# A nanobody against a Larkinella TfoX/Sxy family protein

The target, a TfoX/Sxy family protein from Larkinella: MAYNEKLANRVREELASFPTLEEQTKRGGLSFRIDHKLVVHVKDDELMIRCEKEMTDELSGRPGARPYVMKGRQVMKGWLLIDPVGTSRQADLTDWLIITLAATARAKTTRKRAK

The starting nanobody: QVQLVESGGGLVQAGGSLRLSCAVSGRTFSEAQFGWFRQAPGKEREFVAGINILGTLTYVADSAKGRFTISRDNAKNSVYLQMDSLKPEDTALYYCAASRGLRWVRRLDESNYNYWGQGTQVTVSS

Folding the sequences together gives this model.
């Protein structure tokens, strides 16, 4: 299990006002969920966040951002990885959190169907 | 480049209901918290209701508690104010307001909102 605890704490503090915030240790990282939807995953020094699928390419042009790619597979539109360059400033972290929350608000809940 | 346009106001008798809509253009909708404010003739503009970025937290001013409900529809980029059991005291120009942000506190002060609509008139007759 490996995730940067300082980064996770910064995320936790920004999301603390959401009453349905849940944390789960998963696959060596820490997942933050709101209303059972994954909002942010912290693994190593990186942040994985949701975005609008149409915005994936534009947002990937920001410092530290790149599309999420599953193990040897295609780019997963609608998901980004953000390295420390993209999260070092609190304002930049907050901005990524706004982006993932906005995309999460539009996402269909698959948790009710799957588990 | 963000525009908020309220609609759904009108004349209604006391005890009646109205549903106000706020259509939001631009990229702000999904990243914003929203509030409804109102201004009666000769009075200061006052907070009515607010909703956070996810729609999971709402707050309604004491004067409207139990009668008004705020909601949002991200698919239609719209915010709504359902107003039930209307009273003559509810007569006012109603404004939709928006602010980008995560930290939800009761956003009662209009200075916490960066974007405003032109308003829609609600008139409640006795």
């Amino acid at each position: 299990m490996a995730y940067n605890e300082k980064l996770a704490n910064r995320v936790r503090e920004e999301l603390a006002s959401f009453p349905t915030l849940e944390e789960q240790t998963k696959r060596g990282g820490l997942s933050f969920r709101i209303d059972h939807k994954l909002v942010v995953h912290v693994k190593d020094d990186e942040l994985m966040i949701r975005c609008e699928k149409e915005m994936t390419d534009e947002l990937s042009g920001r410092p530290g951002a790149r599309p999420y790619v599953m193990k040897g597979r295609q780019v997963m539109k609608g998901w980004l990885l953000i390295d420390p360059v993209g999260t070092s400033r609190q304002a930049d972290l907050t901005d990524w959190l706004i982006i993932t929350l906005a995309a999460t608000a539009r996402a269909k809940t698959t948790r009710k169907r799957a588990k | 480049q963000v525009q908020l346009v309220e609609s759904g106001g009108g004349l209604v008798q006391a005890g009646g209901s109205l549903r106000l809509s706020c259509a939001v253009s631009g990229r702000t909708f999904s990243e914003a918290q929203f509030g409804w404010f109102r201004q009666a003739p000769g009075k200061e503009r006052e907070f009515v209701a607010g909703i956070n970025i996810l729609g999971t937290l709402t707050y309604v001013a004491d004067s409207a508690k139990g009668r008004f409900t705020i909601s949002r529809d991200n698919a239609k980029n719209s915010v709504y104010l359902q107003m039930d059991s209307l009273k003559p005291e509810d007569t006012a120009l109603y404004y939709c307001a928006a602010s980008r942000g995560l930290r939800w506190v009761r956003r009662l002060d209009e200075s916490n909102y960066n974007y405003w609509g032109q308003g829609t008139q609600v008139t409640v007759s006795s």

The site is largely helical, with a hydrophobic patch formed by target F18, I34, L97, I98, L101, A102 and A105. The nanobody reaches it with its three binding loops: S30 and E31 from CDR1, I53 and L54 from CDR2, and R100 and L102 from CDR3. Numbering is sequential along each chain and follows no antibody scheme.

Every structure here is a computer model, and every effect on binding is predicted from those models, not measured.

## CDR3 and the loops beside it

Trial 1. What happens with R27H in CDR1, plus R100Y and G101Y in CDR3?

Prediction: Binding weakens greatly. Binder R100 starts out lying against target I98 and forming a salt bridge with target D95, while the other two positions only graze the surface. Tyrosine cannot supply that charge, which may matter, but the variant has no reliable modelled placement to inspect.

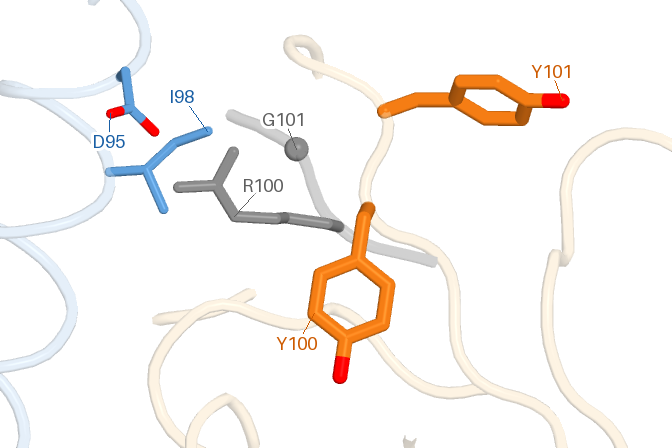
R100Y and G101Y laid onto the earlier pose near target D95 and I98, with old side chains gray, new ones orange and target residues blue. These views use one predicted model apiece and draw its polar contacts as dashes; a bond that most other predictions lack is treated as absent in the text.

Trial 2. How about one edit in each loop, E31G, N52W and L102W?

Prediction: The set is very harmful. Beforehand, binder E31 rests on target I98 and A102, N52 brushes target F18, and L102 nestles among target T94, L97, I98 and L101. Glycine removes a packing side chain and the tryptophans may be too bulky, though no trustworthy pose confirms either cause.

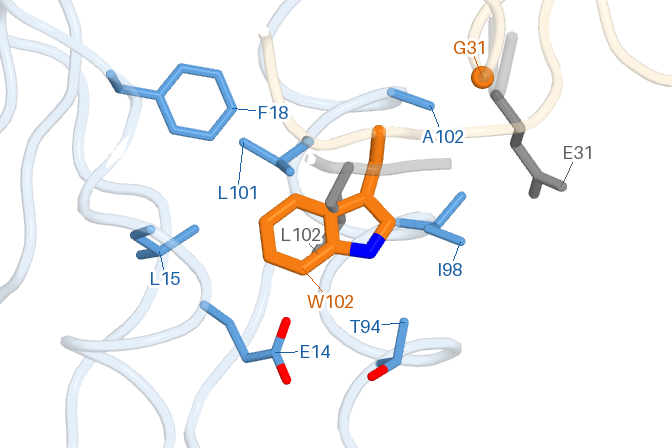
L102W and E31G, with target residues including T94, I98, L101 and A102.

Trial 3. What if CDR3 becomes more polar, through L102K and W104Q?

Prediction: This severely impairs binding, and the model finds no convincing fit. Binder W104 only skims target S17, so the likelier problem is a lysine charge in leucine's hydrophobic seat.

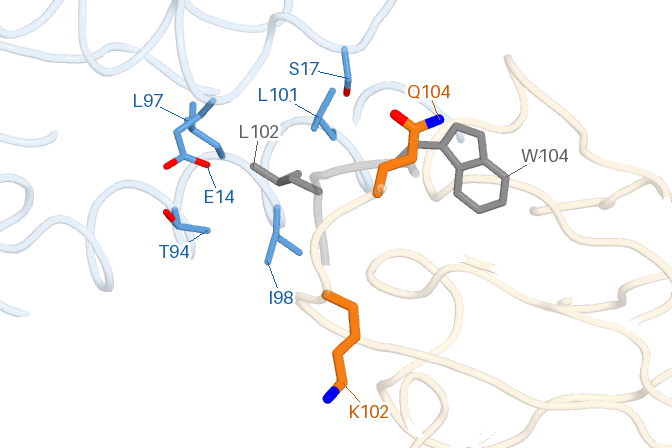
L102K and W104Q laid onto the earlier pose, near target S17, L97, I98 and L101.

Trial 4. And R100Y paired with R27D?

Prediction: Binding again weakens greatly, with no dependable pose. R27D reverses a charge at the fringe near target M55, while R100Y removes the positive partner of target D95. Either could contribute.

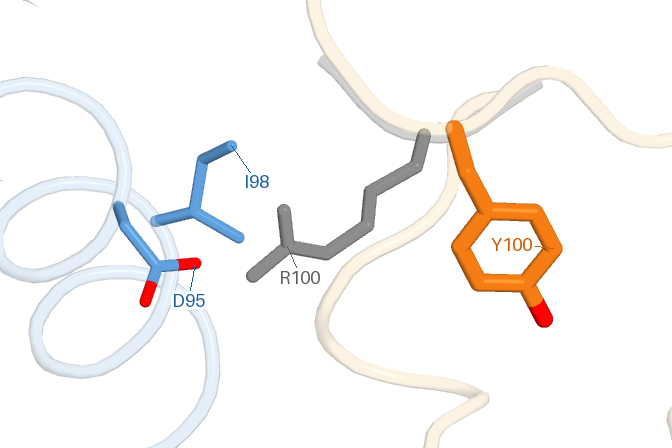
R100Y laid onto the earlier pose beside target D95 and I98.

## The CDR2 edge and outlying positions

Trial 5. What does T56D do in CDR2?

Prediction: It strengthens binding and gives the best design so far. Threonine hardly reaches target F18 and D35, whereas aspartate settles against target P19. That added loop contact plausibly helps, even though binder N77 loses its hydrogen bond to target R106.

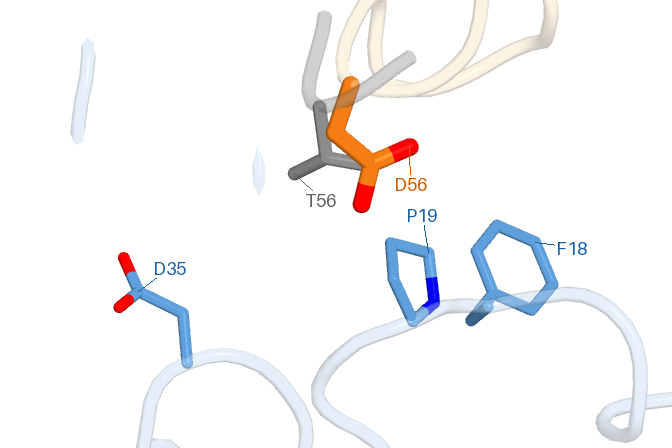
T56D with target F18, P19 and D35.

Trial 6. With D56 kept, what comes of A32Y in CDR1 and R106K in the binder's CDR3?

Prediction: The pair is helpful, and both edits carry forward. Neither position has a lasting target contact before or after, so contacts do not explain the gain.

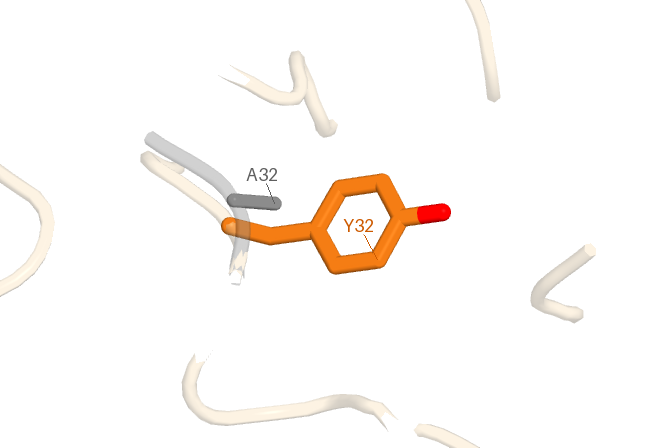
A32Y, with no target residue close enough to draw.

## CDR1 against the target helix

Trial 7. How does the binder fare with S30D?

Prediction: The edit impairs binding and is dropped. Aspartate keeps serine's contact with target A102 and adds packing and a salt bridge with target R106. The contacts alone would suggest a gain; perhaps stripping water from the charge costs more than the bridge repays.

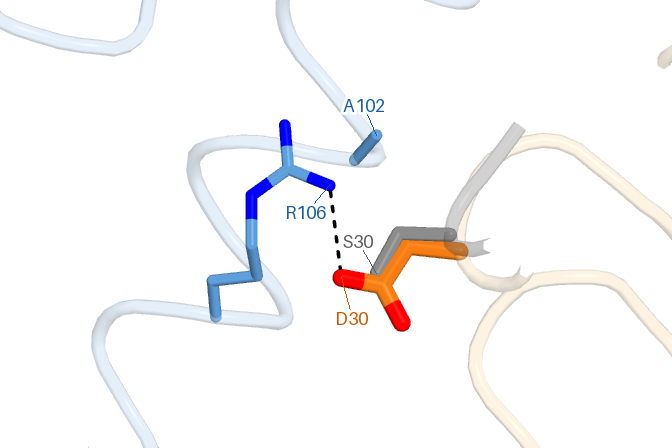
S30D with target A102 and R106.

Trial 8. What about the amide counterpart, S30N?

Prediction: It is harmless but brings no gain, so serine stays. Both side chains rest on target A102. Since asparagine is about the size of aspartate, charge looks the likelier problem in trial 7.

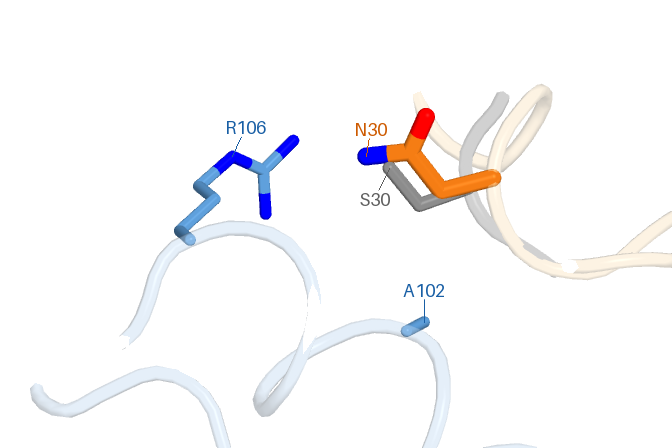
S30N with target A102 and R106.

Trial 9. Suppose two aromatics arrive, S30W in CDR1 and L57F in CDR2?

Prediction: Together they weaken binding. W30 covers target R106 as well as A102, position 57 trades a glancing touch of target S17 for packing against P19, and binder R103 gains a salt bridge to target E13. These extra contacts leave the loss unexplained.

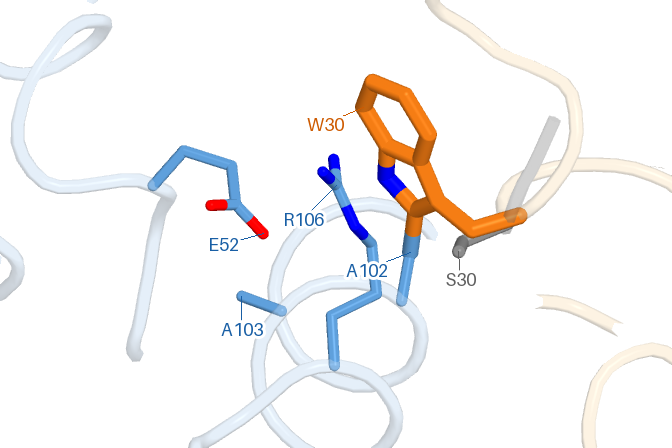
S30W with target E52, A102, A103 and R106.

## CDR1 and CDR3 along the helix

Trial 10. What follows from three conservative edits, F29L, R100K and L102I?

Prediction: They are very harmful. Binder K100 still meets target I98 but loses the bridge to D95, and I102 loses target T94. Position 29 stays off the target, and binder R103 gains packing against target E14. Lysine may lack arginine's reach and geometry, though no edit is isolated here.

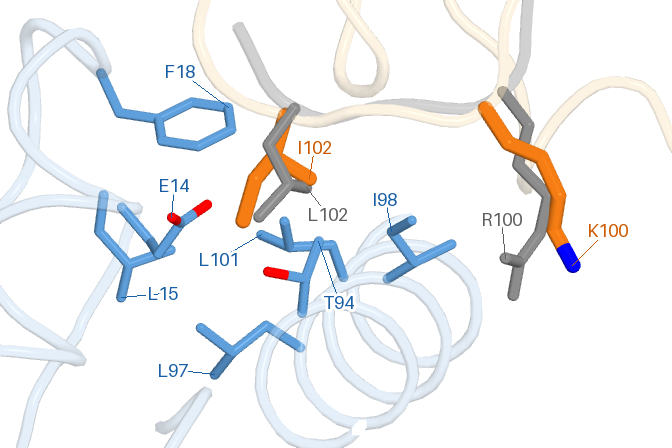
L102I and R100K, with target residues including T94, L97, I98 and L101.

Trial 11. What if CDR1 takes two acids, F29D and S30E?

Prediction: Binding weakens sharply, and no credible pose emerges. Binder F29 has no stable target contact, but its ring may support the loop from within. S30E also puts a negative charge where serine meets target A102, echoing trial 7.

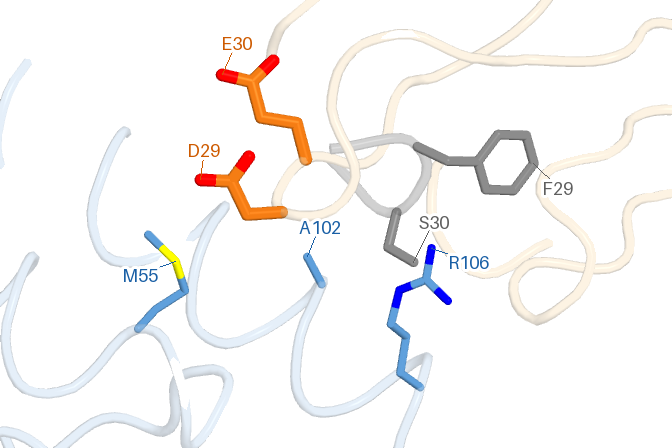
S30E and F29D laid onto the earlier pose near target M55, A102 and R106.

Trial 12. How do R27H and R100T fare together?

Prediction: They greatly impair binding, leaving the placement uncertain. In the best design so far, R27 lies against target M55 and R100 pairs with target D95. Short, neutral threonine cannot form that salt bridge, a plausible cause shared with the other replacements of R100.

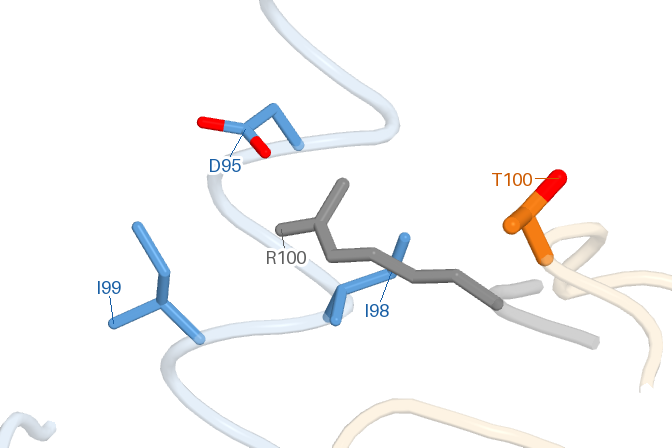
R100T with target D95, I98 and I99.

## The hydrophobic patch

Trial 13. What do L54F in CDR2 and L102I in CDR3 change?

Prediction: Binding is about the same, and neither edit is kept. Binder F54 retains target F18, I34 and A105 while exchanging L101 for T104. Binder I102 exchanges target T94 for F18. The patch seems to accept some hydrophobic reshaping, which shifts suspicion in trial 10 toward R100K or F29L.

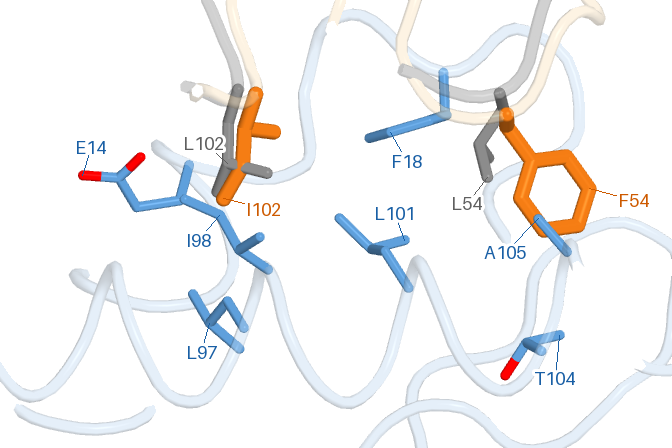
L102I and L54F, with target residues including F18, L101, T104 and A105.

Trial 14. And I53Q, one position earlier in CDR2?

Prediction: It is harmful. Isoleucine presses against target F18 and L101, while glutamine merely brushes F18. Binder L102 also shifts from target L101 to F18. A polar amide seems a poor match for this oily surface.

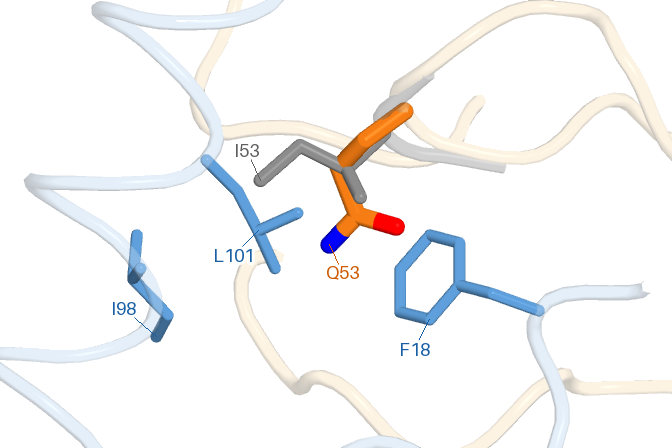
I53Q with target F18, I98 and L101.

## The CDR1 and CDR3 rim

Trial 15. What happens when S30N joins R103K and N112D in CDR3?

Prediction: Binding improves, and all three enter the best design so far. Position 30 still rests on target A102, position 103 gives up a faint touch of target E13, and position 112 has no regular contact either way. S30N alone makes no difference, so the other edits or the combination presumably matter, but the contacts do not show how.

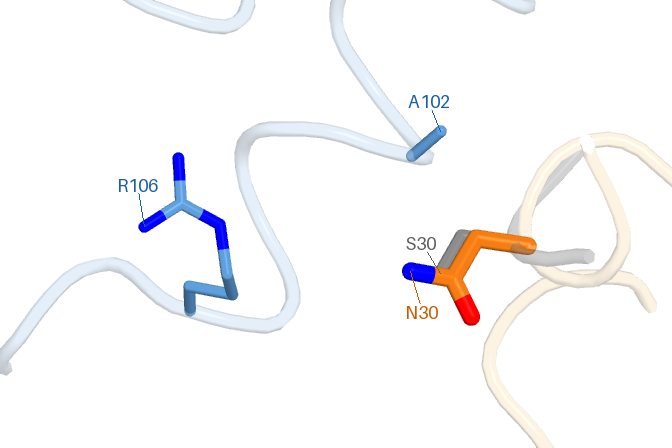
S30N beside target A102 and R106.

## CDR2 and the target loop

Trial 16. What about I53L and the reversion D56T, with W104F in CDR3?

Prediction: The combination weakens binding. Binder I53 now touches target F18, I98 and L101, but leucine keeps only L101. T56 loosens the contact with target P19, and position 104 skims target S17 as before. Lost CDR2 packing is a reasonable explanation, consistent with trials 5 and 14.

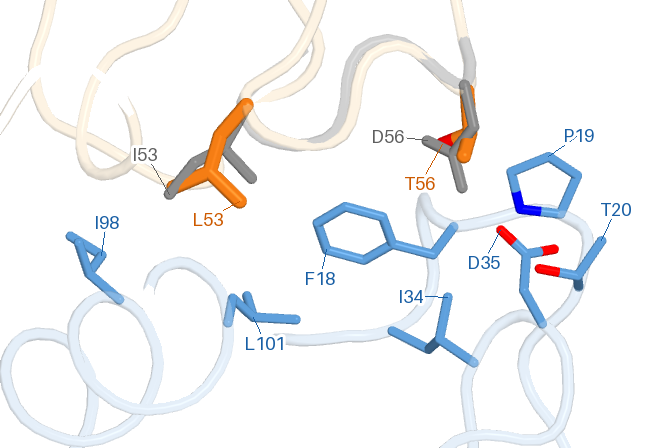
I53L and D56T, with target residues including F18, P19, I98 and L101.

Trial 17. How does CDR2 respond to two amides, L54Q and D56N?

Prediction: Binding is severely impaired. Binder Q54 loses target A105 but hydrogen-bonds to the backbone of target L101, and N56 leaves target P19 for a hydrogen bond to target D35. The new bonds apparently fail to repay the lost packing and the burial of polar groups.

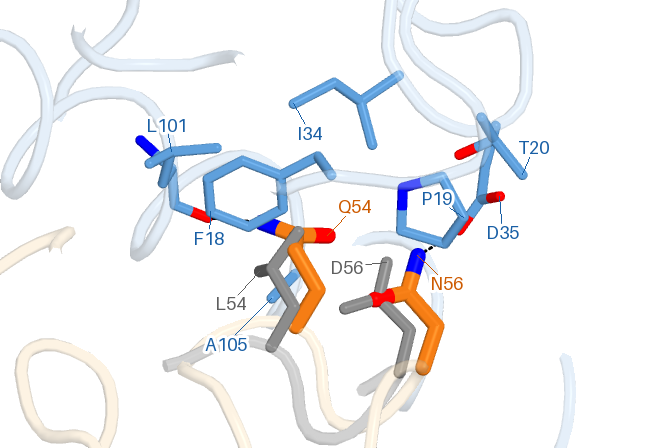
L54Q and D56N, with target residues including P19, D35, L101 and A105.

## The whole interface

The overall best design comes from trial 15. It carries S30N, A32Y, T56D, R103K, R106K and N112D, which together are predicted to strengthen binding greatly over the start, and its interface is modelled with confidence.

Its sequence: QVQLVESGGGLVQAGGSLRLSCAVSGRTFNEYQFGWFRQAPGKEREFVAGINILGDLTYVADSAKGRFTISRDNAKNSVYLQMDSLKPEDTALYYCAASRGLKWVKRLDESDYNYWGQGTQVTVSS

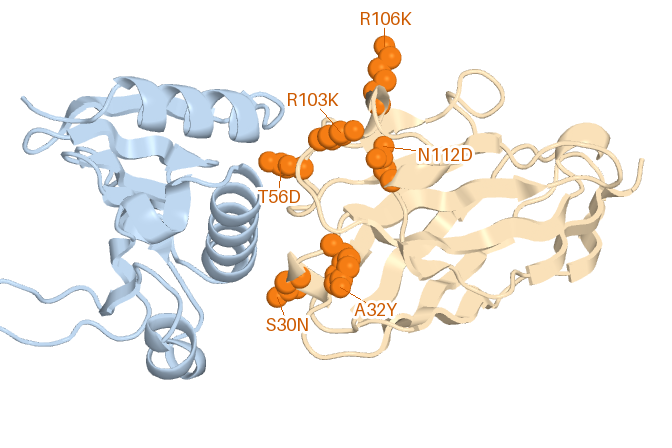
The final complex, with the target pale blue, the binder pale orange and side chains that differ from the start as orange spheres.

What does this target want from a binder? The predictions favor a hydrophobic core: binder I53 on target F18, I98 and L101, binder L54 on target F18, I34, L101 and A105, and binder L102 on target T94, L97, I98 and L101. Isoleucine looks best at 53, while phenylalanine at 54 and isoleucine at 102 are tolerated as a pair.

Around that core, they favor aspartate at binder 56 against target P19, and a small, neutral serine or asparagine at 30 against target A102. Binder E31 and L57 add packing on target I98 and S17, respectively. Arginine at 100, bridging to target D95, appears worth keeping, although it is only ever replaced alongside other edits.

The predictions argue against polar or charged side chains in the core, acids at binder 29 and 30, and probably tryptophan at 102. They also caution against counting a new salt bridge or hydrogen bond as a gain in itself.